The starting design is a 65-residue minibinder directed at aspartate-semialdehyde dehydrogenase from Qipengyuania.

Target sequence: MIKKTFLLALPLALAACGSPQESEDPAPQSDEVWDTATLVVGENGMQKRYGNGMGFARFGGSRESADKLLEVAFETVPEKSSSEECGAGPMEFSGVGPLQVAYQDDRFVGWFLRESDDVMTIDGVQPGVTKLSDLKQDFEVREIDSTLPGEFEFTTSSYGTIRGFSEGDEITALQAGMSCFFR

Starting design: MIRKEIYPTKFDGEPALSLFIFYDGEEVGSPFMAFFLSNISEEEARKELEKLFEEVKEEYLKNNQ

The two are predicted to dock like this:
């Protein structure tokens, strides 16, 4: 059966503690995101819904479990690299297309996502697709005055924070956790 | 040093059996994998989760002695 998780047939909506009352427009991409994305990224790491289960890699988990999730999700071995010159100290990385994940002391500490057709947030936010102006309509966005032009952050539907970069109205990248940026 | 706990959880209201991994004596585990119990028996889910843990553990031990 096709998933219709946003079928809100509760116009009477028991005043409950339910999510239907906070927004009358359900997050229209929650099941669409899971059905479309090869991998979902978020403020605490990354995850994938597959067949009969879910896979997770949280910040603070091991490199080995995060690399395994990437391998399972993309059906390929991630490309490894490293840098001794990151602002936060030495880091190692695994890359798959526009997604790069960062490790420090063999722990998963961050991710960086460029324009991608198949990696997105749980809210369906995609670099190269989602407009900054549209993001501002649905989420709390804070522009950041930094040496990195176009830097912003936003509060996700799960009340976490994801950082982003823009050129005008175009979101060019997203990032969470630690990064190799100098500030 | 690396250990696991497997116990029932829920995702989107759907019952699951979830694997949490604890690294280097940490008291808070990291979720790694879960199977929806509507799609697989608890016994089969536990077997698969234990297998996945052993794969991660083997790689971890290679890298950390």
């Amino acid at each position: 059966m096709i998933k219709k998780t946003f079928l809100l047939a509760l116009p009477l909506a028991l005043a409950a503690c339910g999510s239907p009352q906070e927004s009358e427009d359900p997050a229209p991409q929650s099941d669409e995101v899971w059905d479309t994305a090869t991998l979902v990224v978020g403020e605490n790491g990354m995850q994938k819904r597959y067949g009969n289960g879910m896979g997770f890699a949280r910040f603070g988990g091991s490199r080995e479990s995060a690399d395994k999730l990437l391998e399972v999700a993309f059906e390929t071995v991630p490309e490894k690299s490293s840098s001794e010159e990151c602002g936060a100290g030495p880091m190692e990385f695994s890359g798959v297309g526009p997604l790069q994940v960062a490790y420090q002391d063999d722990r998963f500490v961050g991710w960086f996502l460029r324009e991608s057709d198949d990696v997105m947030t749980i809210d369906g936010v995609q670099p190269g697709v989602t407009k900054l102006s549209d993001l501002k309509q649905d989420f709390e966005v804070r522009e950041i005055d930094s040496t990195l032009p176009g830097e912003f952050e936003f509060t996700t539907s799960s009340y976490g924070t994801i950082r982003g970069f823009s050129e005008g109205d175009e979101i060019t990248a997203l990032q969470a956790g630690m990064s190799c940026f100098f500030r | 040093m690396i250990r696991k706990e497997i116990y029932p959880t829920k995702f989107d209201g759907e019952p699951a059996l979830s694997l949490f991994i604890f690294y280097d004596g940490e008291e808070v585990g990291s979720p790694f994998m879960a199977f929806f119990l509507s799609n697989i028996s608890e016994e089969e889910a536990r077997k698969e989760l234990e297998k996945l843990f052993e794969e991660v553990k083997e790689e971890y031990l290679k890298n950390n002695q």

The binder's third strand pairs with a target strand, forming backbone hydrogen bonds from Phe32, Ala34 and Phe36 to target Phe56, Met54 and Asn52, respectively. The binder's helix lies against target Glu64, Ser65 and Lys68, while its Tyr23 and Glu26 reach target Arg107. All structures and binding outcomes here are predicted rather than measured. Each trial is compared with the reference, the best design so far.

The first trial combines D24N, M33Q and F36Y, and the predicted verdict is a greatly impaired binder. In the reference, Asp24 only grazes target Arg107, but Met33 rests on target Tyr50 and Gly55, and Phe36 on target Asn52 through Met54. The variant cannot be placed reliably. Adding polar groups to these two packing side chains may be the cost.

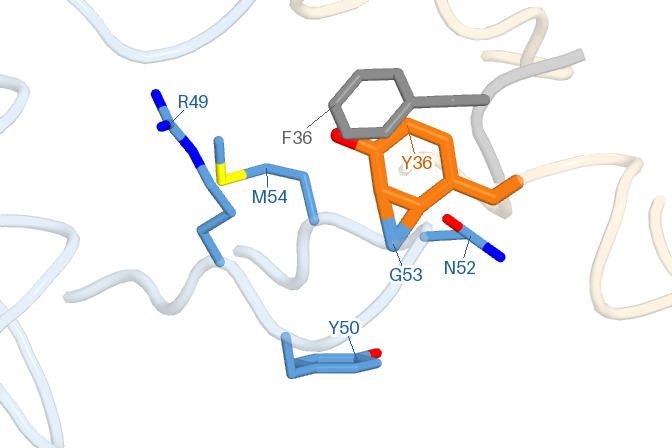
F36Y beside target Arg49, Tyr50, Asn52, Gly53 and Met54, with the old side chain gray, the new one orange and the target blue. Each close-up shows one of several predicted models, with close polar atoms joined by dashes; the text follows the consensus of the predictions, so the two can differ.

Together, N39Q and V56A push predicted binding sharply downward. Loop residue Asn39 touches target Asn52, and helix residue Val56 meets target Glu64 and Ser65. No dependable pose emerges, perhaps because alanine leaves a gap beneath the helix or glutamine is too long for the loop site.

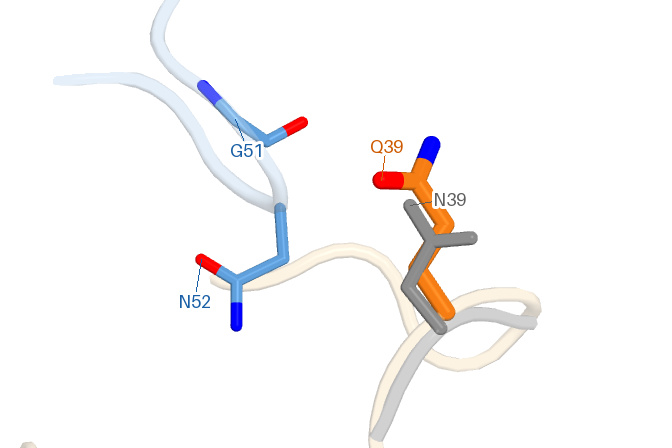
N39Q, laid onto the reference pose, near target Gly51 and Asn52.

Relative to the reference, F11Y with E14D and P31G is predicted to bind worse. Phe11 and Pro31 both lean on target Phe56, Pro31 also meets target Arg58, and Glu14 brushes target Arg49. The new arrangement is uncertain, but glycine removes proline's packing surface and may loosen the pairing strand.

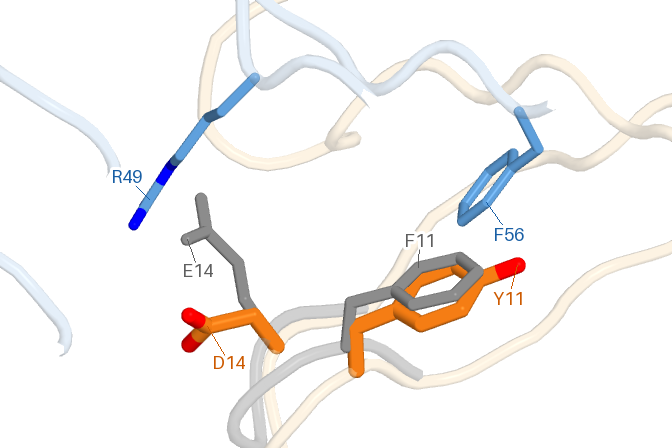
F11Y and E14D, laid onto the reference pose, near target Arg49 and Phe56.

For F32W with N63Q, the prediction is a severely impaired binder. Phe32 sits against target Ser65 and Lys68, and Asn63 hydrogen-bonds to target Glu64. Both replacements are larger, and the lack of a settled pose could reflect crowding at either site.

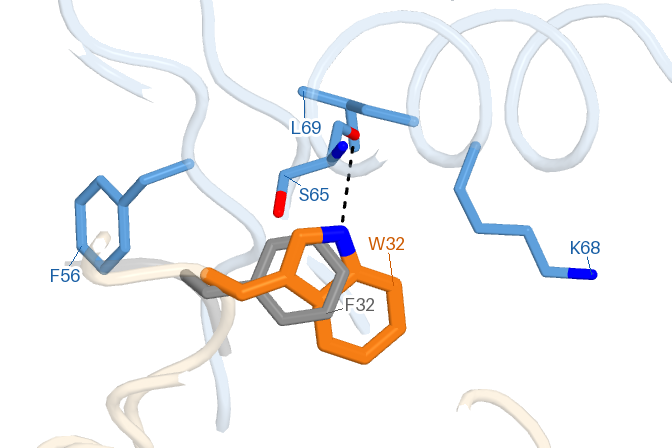
F32W among target Phe56, Ser65, Lys68 and Leu69.

The pair F32L and N39V moves predicted binding upward. Leu32 keeps the backbone bond to target Phe56 but gives up phenylalanine's contacts with target Ser65 and Lys68, while Val39 still touches target Asn52. The binder shifts, and its Val56 leaves target Ser65. A smaller residue 32 may let the strand settle, although the contacts alone do not explain the gain. Both changes enter the reference.

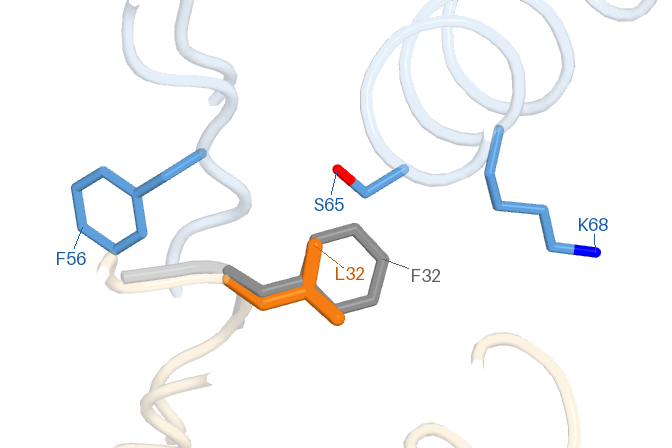
F32L beside target Phe56, Ser65 and Lys68.

Relative to this new reference, A34M with Y60K is predicted to bind better. Met34 retains alanine's backbone bond and adds side-chain packing against target Met54 and Phe56, a good match for a flexible, nonpolar residue. Tyr60 lay against target Ser62 and Glu64; Lys60 keeps the latter contact and adds a salt bridge to it. As the pose adjusts, binder Phe11, Leu52 and Val56 gain contacts with target Met54, Lys68 and Glu64, respectively, while binder Glu14 loses a salt bridge to target Arg49. Either change could be responsible, and both are carried forward.

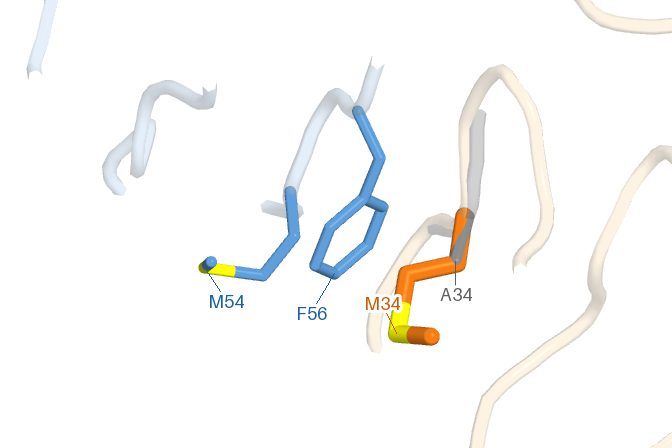
A34M beside target Met54 and Phe56, with the old binder laid onto the new pose.

The S30L and F35T variant is predicted to be much weaker. Ser30 fits against target Phe56 and Arg58, and Phe35 covers target Asn52. With no trustworthy pose to inspect, plausible causes are excess bulk at 30 and the loss of a broad ring at 35.

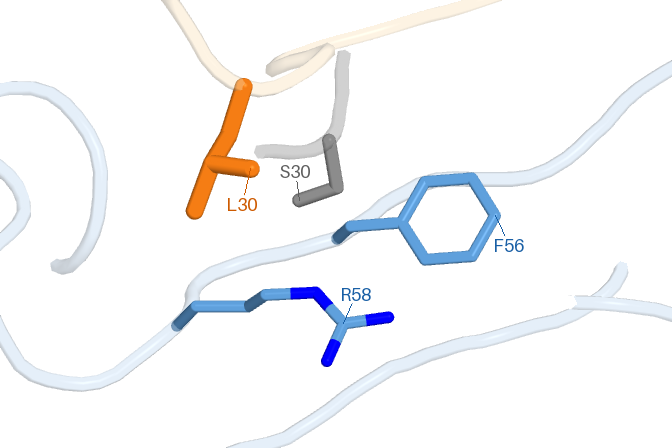
S30L, laid onto the reference pose, near target Phe56 and Arg58.

Combining T9D and Y23V drives expected binding steeply down. Thr9 has no lasting target contact, whereas Tyr23 both touches and hydrogen-bonds to target Ser62. Valine has neither tyrosine's reach nor its hydroxyl, which may be why the variant finds no clear position.

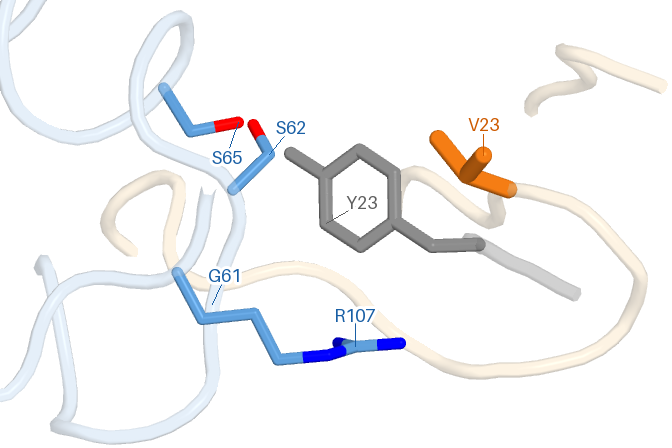
Y23V, laid onto the reference pose, near target Gly61, Ser62, Ser65 and Arg107.

Compared with the reference, M34D with V39D is expected to bind far worse. Aspartates replace the side chains lying on target Met54 and Phe56 and on target Asn52, and the complex becomes ill-defined. Burying a carboxylate against the nonpolar pair is a likely penalty, since it sheds water without gaining a charged partner.

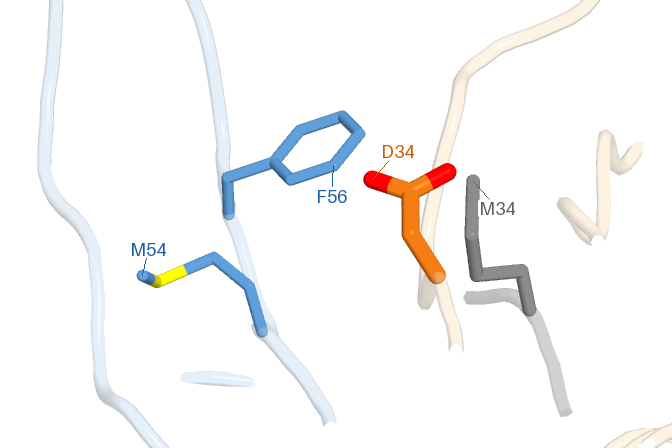
M34D beside target Met54 and Phe56.

For L32E with N63Q, the computed verdict is a badly impaired binder. Leu32 by now touches target Ser65, and Asn63 still hydrogen-bonds to target Glu64. No convincing pose results. A charge may be unwelcome beside the paired strands, but N63Q has appeared in an earlier setback and is equally suspect.

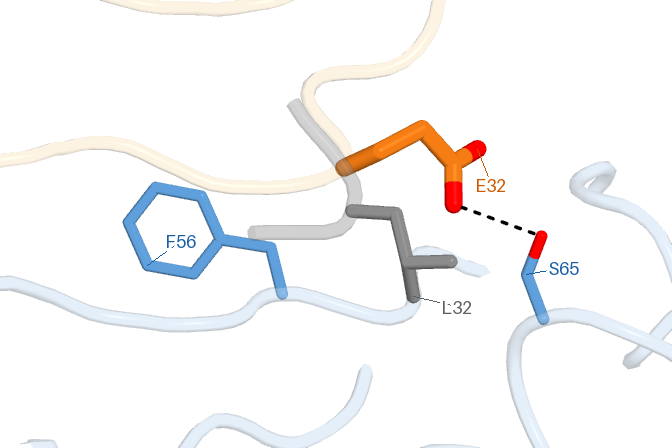
L32E beside target Phe56 and Ser65.

Introducing P8N and K60R lowers predicted binding greatly. Neither proline nor asparagine at 8 makes a persistent target contact, and Arg60 reproduces lysine's packing and salt bridge with target Glu64. The contacts therefore do not explain the loss.

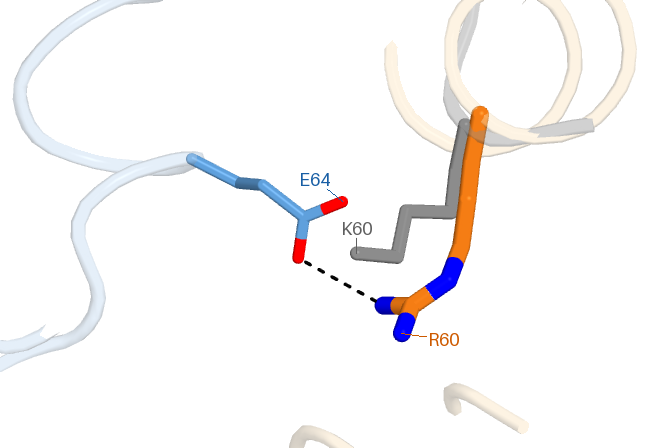
K60R beside target Glu64, with the old binder laid onto the new pose.

Set against the reference, S30N with E55F is predicted to bind much less well. Asparagine enlarges the small residue next to target Phe56 and Arg58, while phenylalanine cannot form Glu55's salt bridge with target Lys68. Either could account for the absence of a reliable pose.

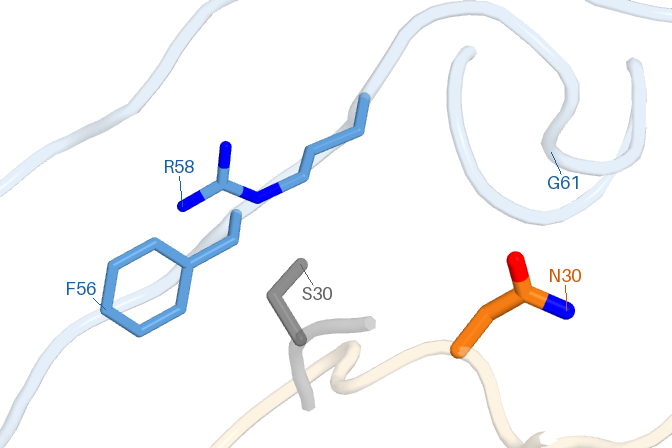
S30N, laid onto the reference pose, near target Phe56, Arg58 and Gly61.

The variant carrying V28Y, M33L and F36L is predicted to be strongly impaired. Val28 only skims target Arg58, Gly60 and Gly61, whereas Met33 and Phe36 lie directly on the target strand. The placement is unresolved. Both leucines remain nonpolar, so shape may matter here, unless the bulky Tyr28 is responsible.

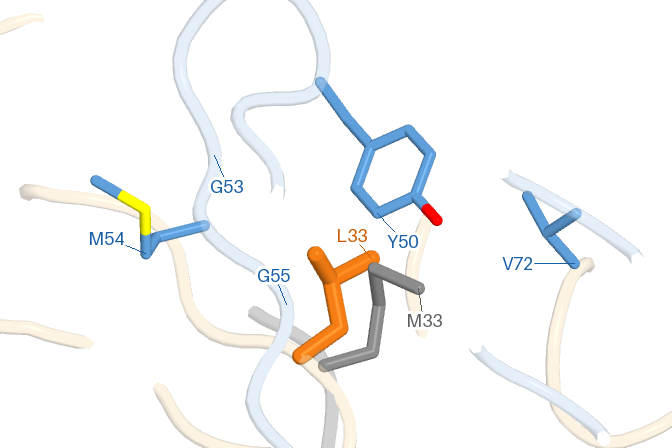
M33L among target Tyr50, Gly53, Met54, Gly55 and Val72.

Together, D24G, E26D and E59L raise predicted binding. Gly24, like the aspartate before it, just grazes target Arg107. Glu26 no longer holds a steady contact in the reference, but the shorter Asp26 restores the salt bridge to that arginine as the pose shifts. Leu59 stays against target Glu64 while giving up glutamate's salt bridge to target Lys80. The restored charge pair may help, as may removing an acid from beside target Glu64. All three changes join the reference.

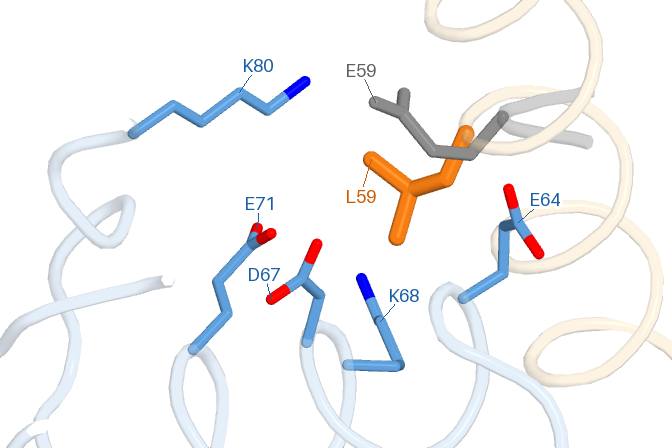
E59L among target Glu64, Asp67, Lys68, Glu71 and Lys80.

Relative to the reference, D26Q with L32I and V56N is expected to bind far worse. Gln26 lacks the charge that pairs with target Arg107, Ile32 brings branching closer to the backbone near target Ser65, and Asn56 puts a polar group where valine rested on target Glu64 and Lys68. The variant has no secure pose to distinguish these effects.

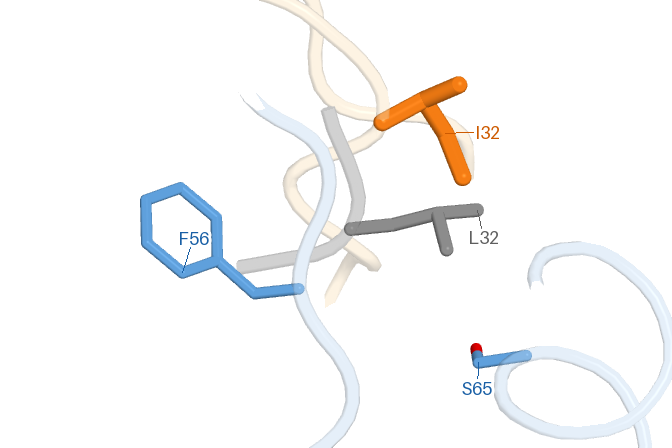
L32I, laid onto the reference pose, near target Phe56 and Ser65.

For L32F with M33I, the prediction is a much poorer binder, without a well-defined pose. The replaced Leu32 touches target Ser65, and Met33 lies over target Tyr50 and Gly55. Phenylalanine was accommodated at 32 in the starting design, so suspicion falls on the branched Ile33, although the ring may no longer suit the shifted interface.

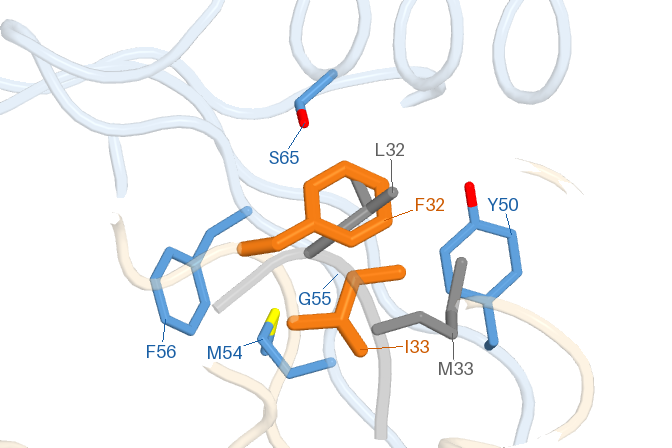
L32F and M33I among target Tyr50, Met54, Gly55, Phe56 and Ser65.

The best design carries D24G, E26D, F32L, A34M, N39V, E59L and Y60K. It has a confidently modelled interface and is predicted to bind far better than the start.

Final design: MIRKEIYPTKFDGEPALSLFIFYGGDEVGSPLMMFFLSVISEEEARKELEKLFEEVKELKLKNNQ

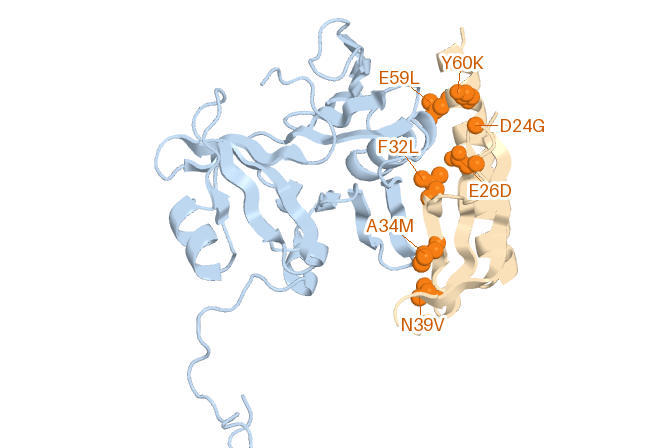
The final complex, with the target pale blue, the binder pale orange and side chains that differ from the start as orange spheres.

The predictions favor a binder that pairs its backbone with target Asn52, Met54 and Phe56 and covers that strand with nonpolar side chains. Binder Phe11, Pro31 and Met34 gather around target Phe56, unbranched Met33 lies over target Tyr50 and Gly55, and Phe35, Phe36 and Val39 surround target Asn52. Leucine appears to suit binder position 32, and a small serine position 30.

Around this core, the favored design supplies complementary charges: Asp26 for target Arg107, Glu55 for target Lys68, and Lys60, which finally pairs with target Asp106 while resting on target Glu64. Binder Tyr23 reaches target Ser62, Asp106 and Arg107, nonpolar Val56 and Leu59 lie against target Glu64, and Asn63 hydrogen-bonds to target Glu64 and Lys80.

Because every trial combines changes, individual preferences remain inferences. With that limit, the predictions argue against acids at binder positions 32 and 34, extra bulk at 30, replacing Met33 or the rings at 23, 35 and 36, lengthening Asn63, and making Val56 smaller or polar.